The target is a helix-turn-helix transcriptional regulator from Alphaproteobacteria.

Target sequence: MSDVARSFAMSEATFRRSLARSGLGFSRVLQNTRLEKGLALLQATDAPISQIALECGFKTPSHFSDSFKKRFGIKPKAIRSAGD

Starting minibinder sequence: SKHRWRRLVPILLRFAKLLPPEDRRRVYRVIEEGDRKMEATDDEAEAERIIEEYGLEAATIILLGFERAAAAAQ

Modelled complex:
Amino acid sequence: MSDVARSFAMSEATFRRSLARSGLGFSRVLQNTRLEKGLALLQATDAPISQIALECGFKTPSHFSDSFKKRFGIKPKAIRSAGD
Amino acid sequence: SKHRWRRLVPILLRFAKLLPPEDRRRVYRVIEEGDRKMEATDDEAEAERIIEEYGLEAATIILLGFERAAAAAQ
């Protein structure tokens, strides 16, 4: 691992600890990052939505889809339909 | 509350300074808009919504920014 990559990983770890102490709700931030990764995968690949959900750390595709709609206003399936 | 926002912003700014420029600028814009809205309100419920909307968004940009930067530098 390069010194630059290590430096960013250290900054990430330190930031995660700071968030946990801030009272902002670290689990909600983490869920948001997983949903952003899910959006990127939906747009960049043809992977099944169920596979993307599991890869992003969600227990079920239904939970992923509901959380995704809450954050982005639209369901994952609709994102792919709108991309026509 | 305004007190929680004022405690949160210095933390966000400290870590935003360590991000690549594009991500850093995004965080600054989110914080700037949150500051403006927080200054304009006297409603505690609105203040909490501002923290959740702008605070969570800024934190999300920062966390993703570090993760992506670390991965790209490997």

Every structure and outcome here comes from computational prediction, not from an assay.

## Design 1: L63Y and L64N

On the binder's third helix, Leu63 lies against target Glu12, Phe15, Arg16 and Thr33, and Leu64 against target Thr33, Glu36 and Lys37. Might L63Y with L64N be expected to weaken binding?

Yes, poorer binding is expected, and the starting sequence remains the parent. Tyr63 hydrogen-bonds to target Glu12, and Asn64 to target Thr33 and Glu36, but these polar bonds may not repay the loss of leucine packing.

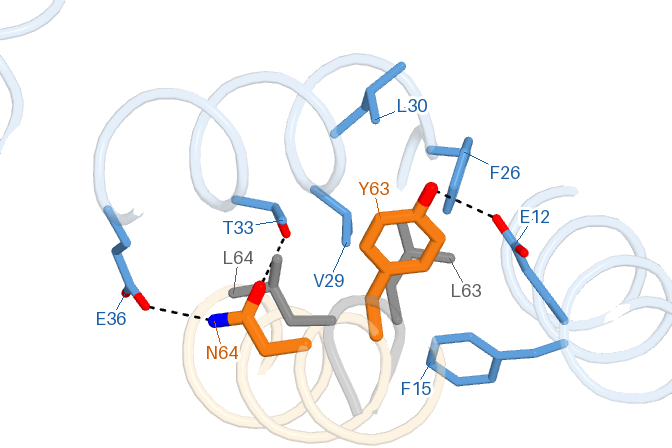
L63Y and L64N near target Glu12, Thr33 and Glu36, with old side chains gray, new ones orange and target residues blue. Only one of the repeated predictions is pictured each time, with dashes for its possible hydrogen bonds; the discussion ignores those that don't recur across predictions.

## Design 2: A59L and F66L

On the same helix, Ala59 nestles against target Phe15, Leu19 and Val29, while Phe66 covers target Phe8, Ser11, Glu12 and Phe15. Do A59L and F66L leave binding better or worse than the parent's?

Far worse, by prediction. The binder cannot be placed reliably, so its new contacts are unknown. Leucine may be too bulky for position 59.

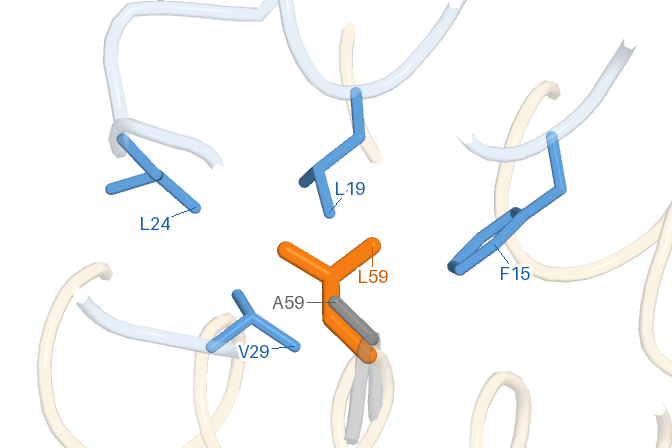
A59L with target Phe15, Leu19, Leu24 and Val29.

## Design 3: T60S and A70R

Binder Thr60 rests on target Asn32 and Thr33, and Ala70 on target Phe8. Should the pair T60S and A70R be avoided?

Yes, predicted binding drops. Ser60 hydrogen-bonds to target Val29, Asn32 and Thr33, and Arg70 pairs with target Glu12, but binder Glu67 loses its salt bridge to target Lys37. Losing that bridge and threonine's methyl group may outweigh the gains.

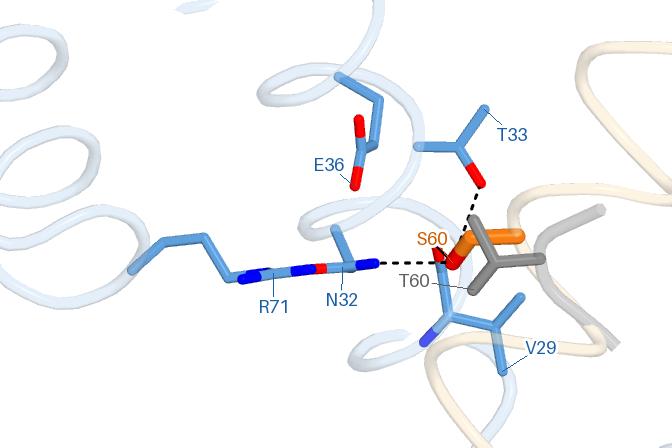
T60S with target Val29, Asn32 and Thr33.

## Design 4: L56Y and A69Q

Binder Leu56 touches target Leu24 and Arg28, and Ala69 meets target Phe8. After L56Y and A69Q, does the binder hold on more or less tightly?

More tightly, the prediction suggests, and this becomes the parent. Tyr56 keeps leucine's partners, reaches target Val29 and hydrogen-bonds to the backbone of Gly25 in a target loop. Gln69 still meets target Phe8. Tyrosine's ring and hydroxyl offer a plausible explanation, though neither substitution is tested alone.

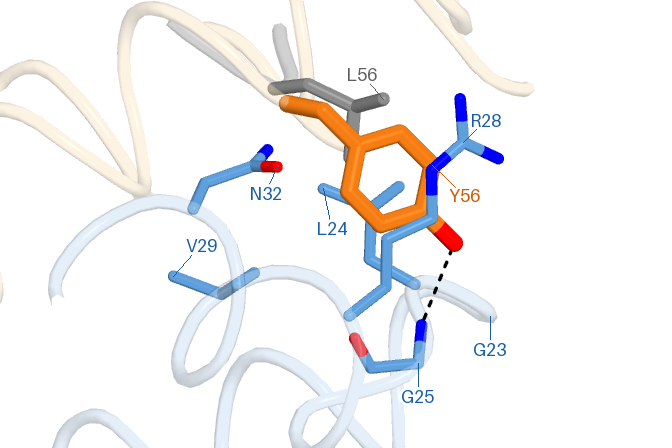
L56Y with target Leu24, Gly25, Arg28 and Val29.

## Design 5: E57V and L63M

Binder Glu57 forms a salt bridge with target Arg71, near the like-charged target Glu36. Binder Leu63 now contacts target Glu12, Phe26, Val29, Leu30 and Thr33. Might E57V with L63M bind more poorly?

Yes, much poorer binding is expected. Val57 only grazes target Arg71, Met63 shifts toward target Phe15 and Arg16, and binder Tyr56 loses its hydrogen bond. Both the missing salt bridge and the altered packing could contribute.

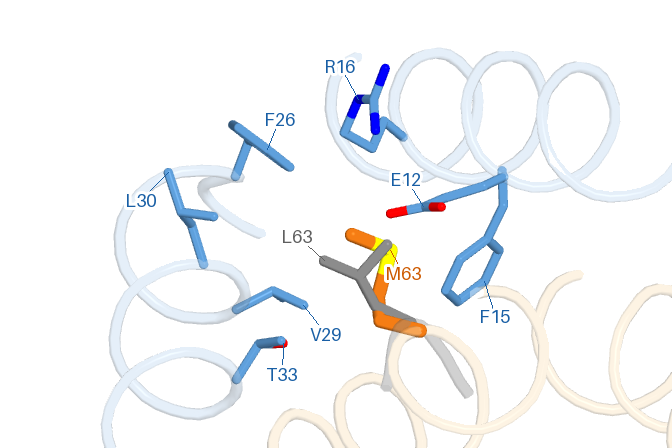
L63M with target Phe15, Arg16, Phe26 and Val29.

## Design 6: I11R and I62V

Ile11, on the binder's first helix, brushes target Ser18 and Ser22; Ile62, on the third, touches target Phe15. Is binding better or worse with I11R and I62V?

Worse, as modelled. Arg11 hydrogen-bonds to both serines but brings positive charge near target Arg21, which may repel it. Val62 still reaches target Phe15, with less nonpolar surface to offer.

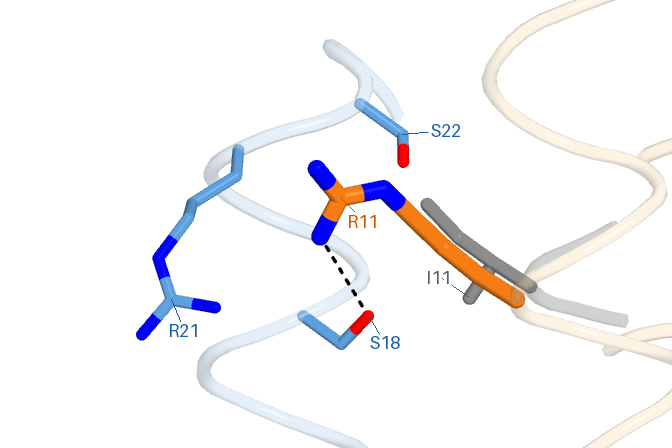
I11R with target Ser18, Arg21 and Ser22.

## Design 7: P10R and T60S

Pro10, in the binder's first helix, makes no lasting target contact. Binder Thr60 sits against target Asn32 and Thr33, now hydrogen-bonding to the former. Is P10R with T60S a combination to avoid?

Yes, computed binding falls sharply. Arg10 finds no steady partner, Ser60 hardly reaches the target, and binder Glu57 loses its bridge to target Arg71. Threonine's methyl may help seat the helix, although replacing proline could also alter the binder's shape.

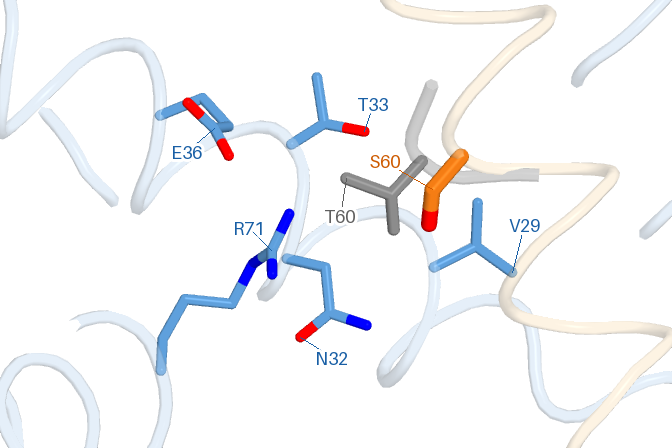
T60S with target Asn32, Thr33 and Arg71.

## Design 8: I51F and F66M

On the binder's third helix, Ile51 just grazes target Leu24, while Phe66 lies over target Ser11, Glu12 and Phe15. After I51F and F66M, is binding stronger or weaker?

Stronger, by prediction, and both substitutions pass into the parent. Phe51 settles against target Gly23 and Leu24, and Met66 against target Phe8, Ser11 and Glu12. The ring may fill space beside the target loop while flexible methionine adapts to the target helix.

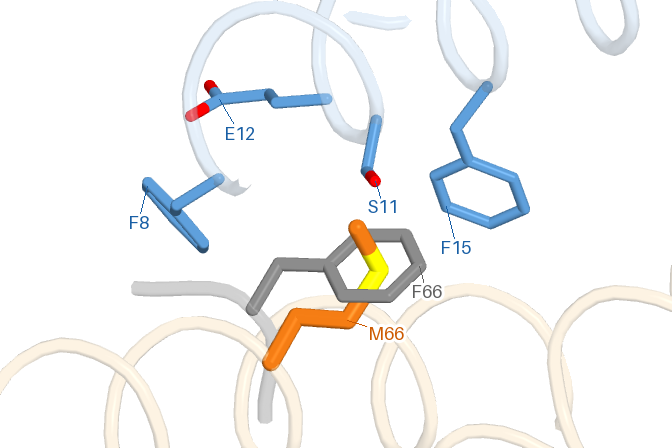
F66M with target Phe8, Ser11, Glu12 and Phe15.

## Design 9: Y56L and L64R

Binder Tyr56 spans target Leu24, Gly25, Arg28 and Val29, and Leu64 touches target Thr33, Glu36 and Lys37. Might Y56L with L64R weaken binding?

Yes, weaker binding is expected. Leu56 gives up target Val29 and the hydrogen bond to target Gly25, while Arg64 sits against the like-charged target Lys37. The result fits a useful role for tyrosine without isolating it.

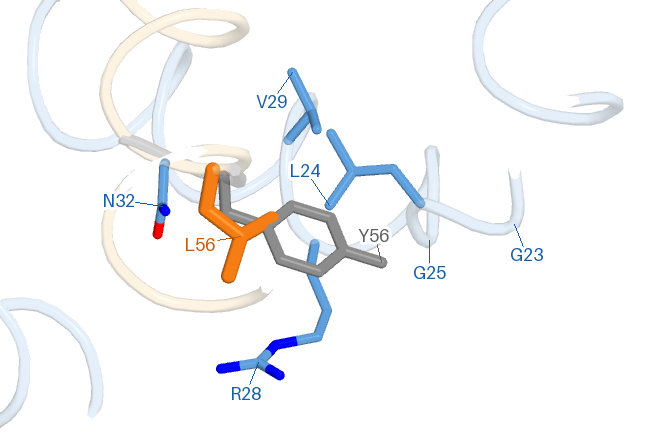
Y56L with target Leu24, Gly25, Arg28 and Val29.

## Design 10: T60L and E67Y

Binder Thr60 hydrogen-bonds to target Asn32. Binder Glu67 touches target Phe8 and bridges to target Lys37, close to target Glu12. With T60L and E67Y, does the design bind the target better or worse than the parent?

Much worse, in the prediction. Leu60 contacts target Asn32, Thr33 and Glu36, and Tyr67 contacts target Phe8 and Thr33, but the hydrogen bond and salt bridge vanish. Bulky side chains may suit this largely polar stretch poorly.

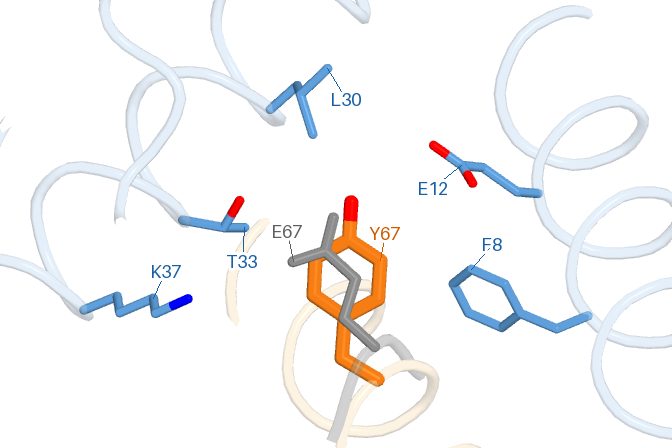
E67Y with target Phe8, Glu12, Thr33 and Lys37.

## Design 11: F15Y and T60S

The binder's own Phe15, on its first helix, leans on target Thr14 and Phe15, while Thr60 engages target Asn32 and Thr33. Should F15Y with T60S be avoided?

Yes, predicted binding drops steeply. Tyr15 keeps the same partners, but Ser60 makes only glancing contact, and the salt bridges to target Arg71 and Lys37 disappear. Serine again may seat the third helix less securely.

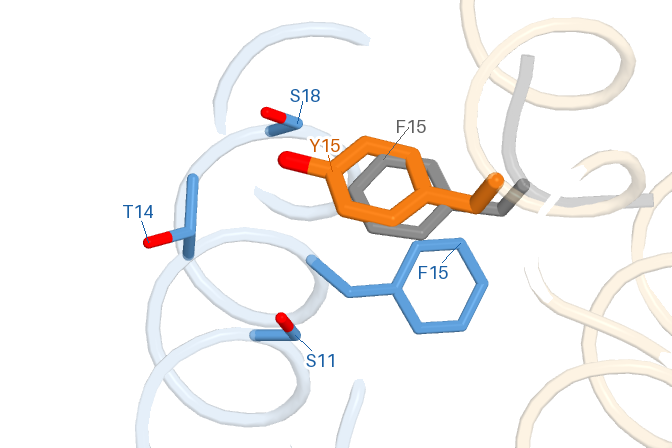
F15Y with target Thr14, Phe15 and Ser18.

## Design 12: E52D and L63I

Binder Glu52 forms a salt bridge with target Arg28, and Leu63 fits among target Glu12, Phe26, Val29, Leu30 and Thr33. After E52D and L63I, is binding tighter or looser?

Looser, as computed. Asp52 scarcely reaches target Arg28, and Ile63 trades target Leu30 for target Phe15. Aspartate keeps the charge but is probably too short to keep the bridge.

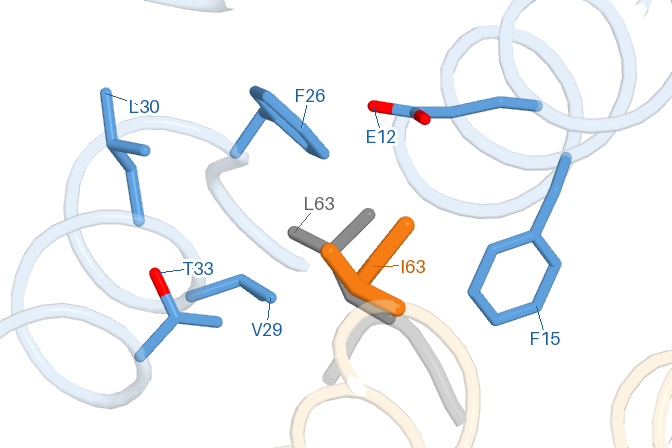
L63I with target Phe15, Phe26, Val29 and Leu30.

## Design 13: F15T and L63V

Binder Phe15 contacts target Thr14 and Phe15, and Leu63 occupies the patch around target Phe26. Might F15T with L63V bind more poorly?

No, predicted binding is similar, and the parent stays. Thr15 retains target Phe15, while Val63 touches target Phe15, Phe26, Val29 and Thr33. Binder Ile11, Leu12 and Ala59 also close in on target Phe15, perhaps compensating for the smaller side chains.

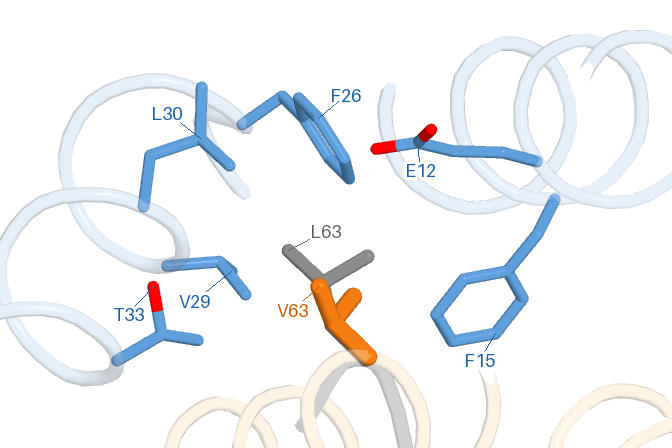
L63V with target Phe15, Phe26, Val29 and Thr33.

## Design 14: T60S and M66I

Binder Thr60 meets target Asn32 and Thr33, and Met66 meets target Phe8, Ser11 and Glu12. Do T60S and M66I leave binding better or worse?

Worse, by prediction. Ser60 hydrogen-bonds to target Arg71 and Thr33, and Ile66 exchanges target Ser11 for target Phe15. Binder Arg26 gains a salt bridge to target Glu36, which may not offset the bridges lost to target Arg71 and Lys37.

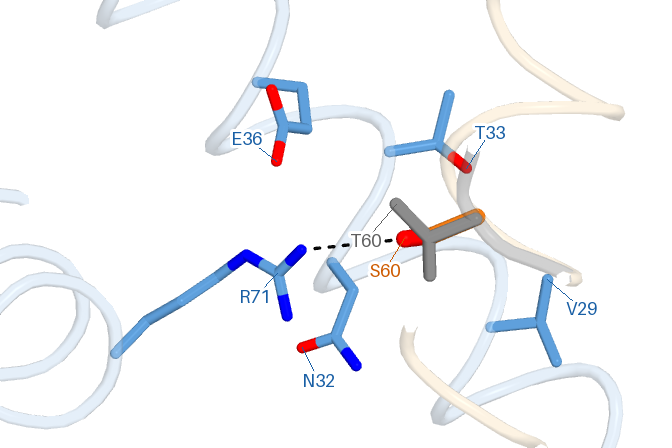
T60S with target Asn32, Thr33, Glu36 and Arg71.

## Design 15: F15Y and A59I

Binder Phe15 rests on target Thr14 and Phe15, and Ala59 tucks against target Leu19 and Val29. Should F15Y with A59I be avoided?

Yes, modelled binding falls greatly. Tyr15 adds a hydrogen bond to target Ser18, and Ile59 additionally reaches target Phe15 and Phe26, yet binder Leu8, Ile11 and Phe51 lose contacts. As in design 2, bulk at position 59 may disturb a close fit.

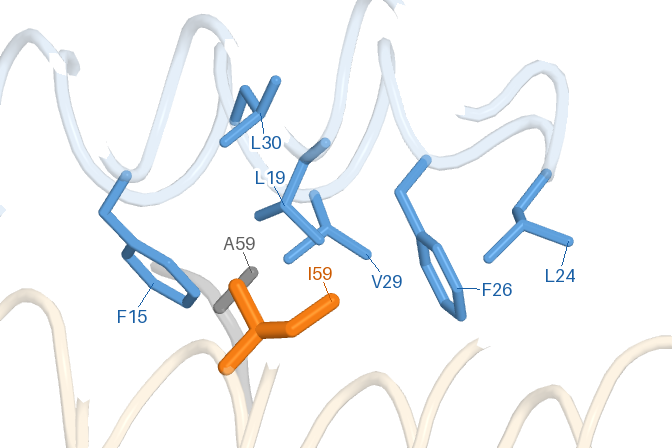
A59I with target Phe15, Leu19, Phe26 and Val29.

## Design 16: E67Q

Binder Glu67 touches target Phe8 and lies near both the positive Lys37 and the negative Glu12 of the target. After E67Q, does the binder hold on more or less tightly?

More tightly, the prediction suggests, and the substitution is kept. Gln67 hydrogen-bonds to target Lys37 in place of the salt bridge. Its neutral amide likely relieves repulsion from target Glu12 while preserving a polar link.

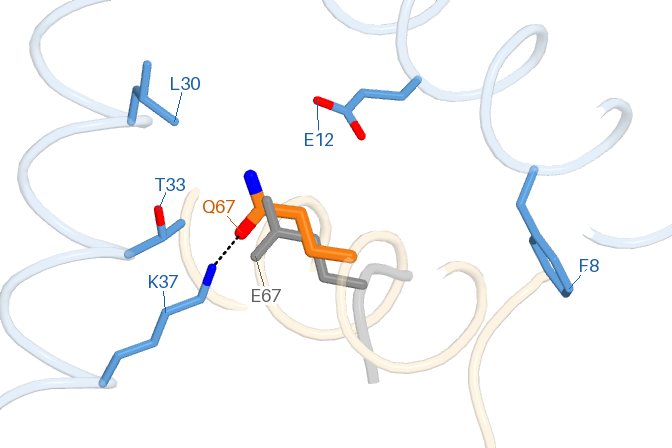
E67Q with target Phe8, Glu12 and Lys37.

## What this target wants

Design 16 is the best overall, carrying I51F, L56Y, F66M, E67Q and A69Q. Its interface is confidently modelled, and it is predicted to bind far better than the start.

Final sequence: SKHRWRRLVPILLRFAKLLPPEDRRRVYRVIEEGDRKMEATDDEAEAERIFEEYGYEAATIILLGMQRQAAAAQ

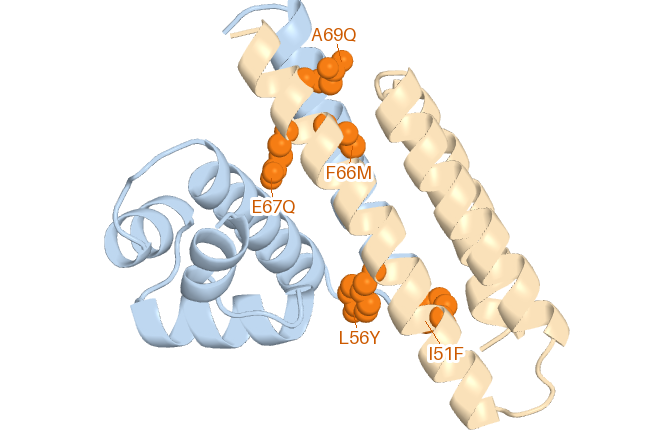
The final complex, with the target pale blue, the binder pale orange and side chains that differ from the start as orange spheres.

The predictions favor an interface carried by the binder's third helix, supported by Leu8, Ile11 and Phe15 on its first. They favor aromatic residues at binder positions 51 and 56 against the target loop around Leu24, a small alanine at 59, and threonine at 60 beside target Asn32. Leucines suit binder positions 63 and 64, though valine at 63 is tolerated alongside F15T, and methionine suits 66. Glutamates at 52 and 57 reach target Arg28 and Arg71, whereas position 67, near target Glu12, does better with neutral glutamine.

Predicted binding suffers in designs that enlarge binder Ala59, replace Thr60, shorten Glu52, remove the charge of Glu57 or put arginine beside a positive target residue, even when new hydrogen bonds appear. Only E67Q is tested alone, so the other preferences are inferred from paired substitutions.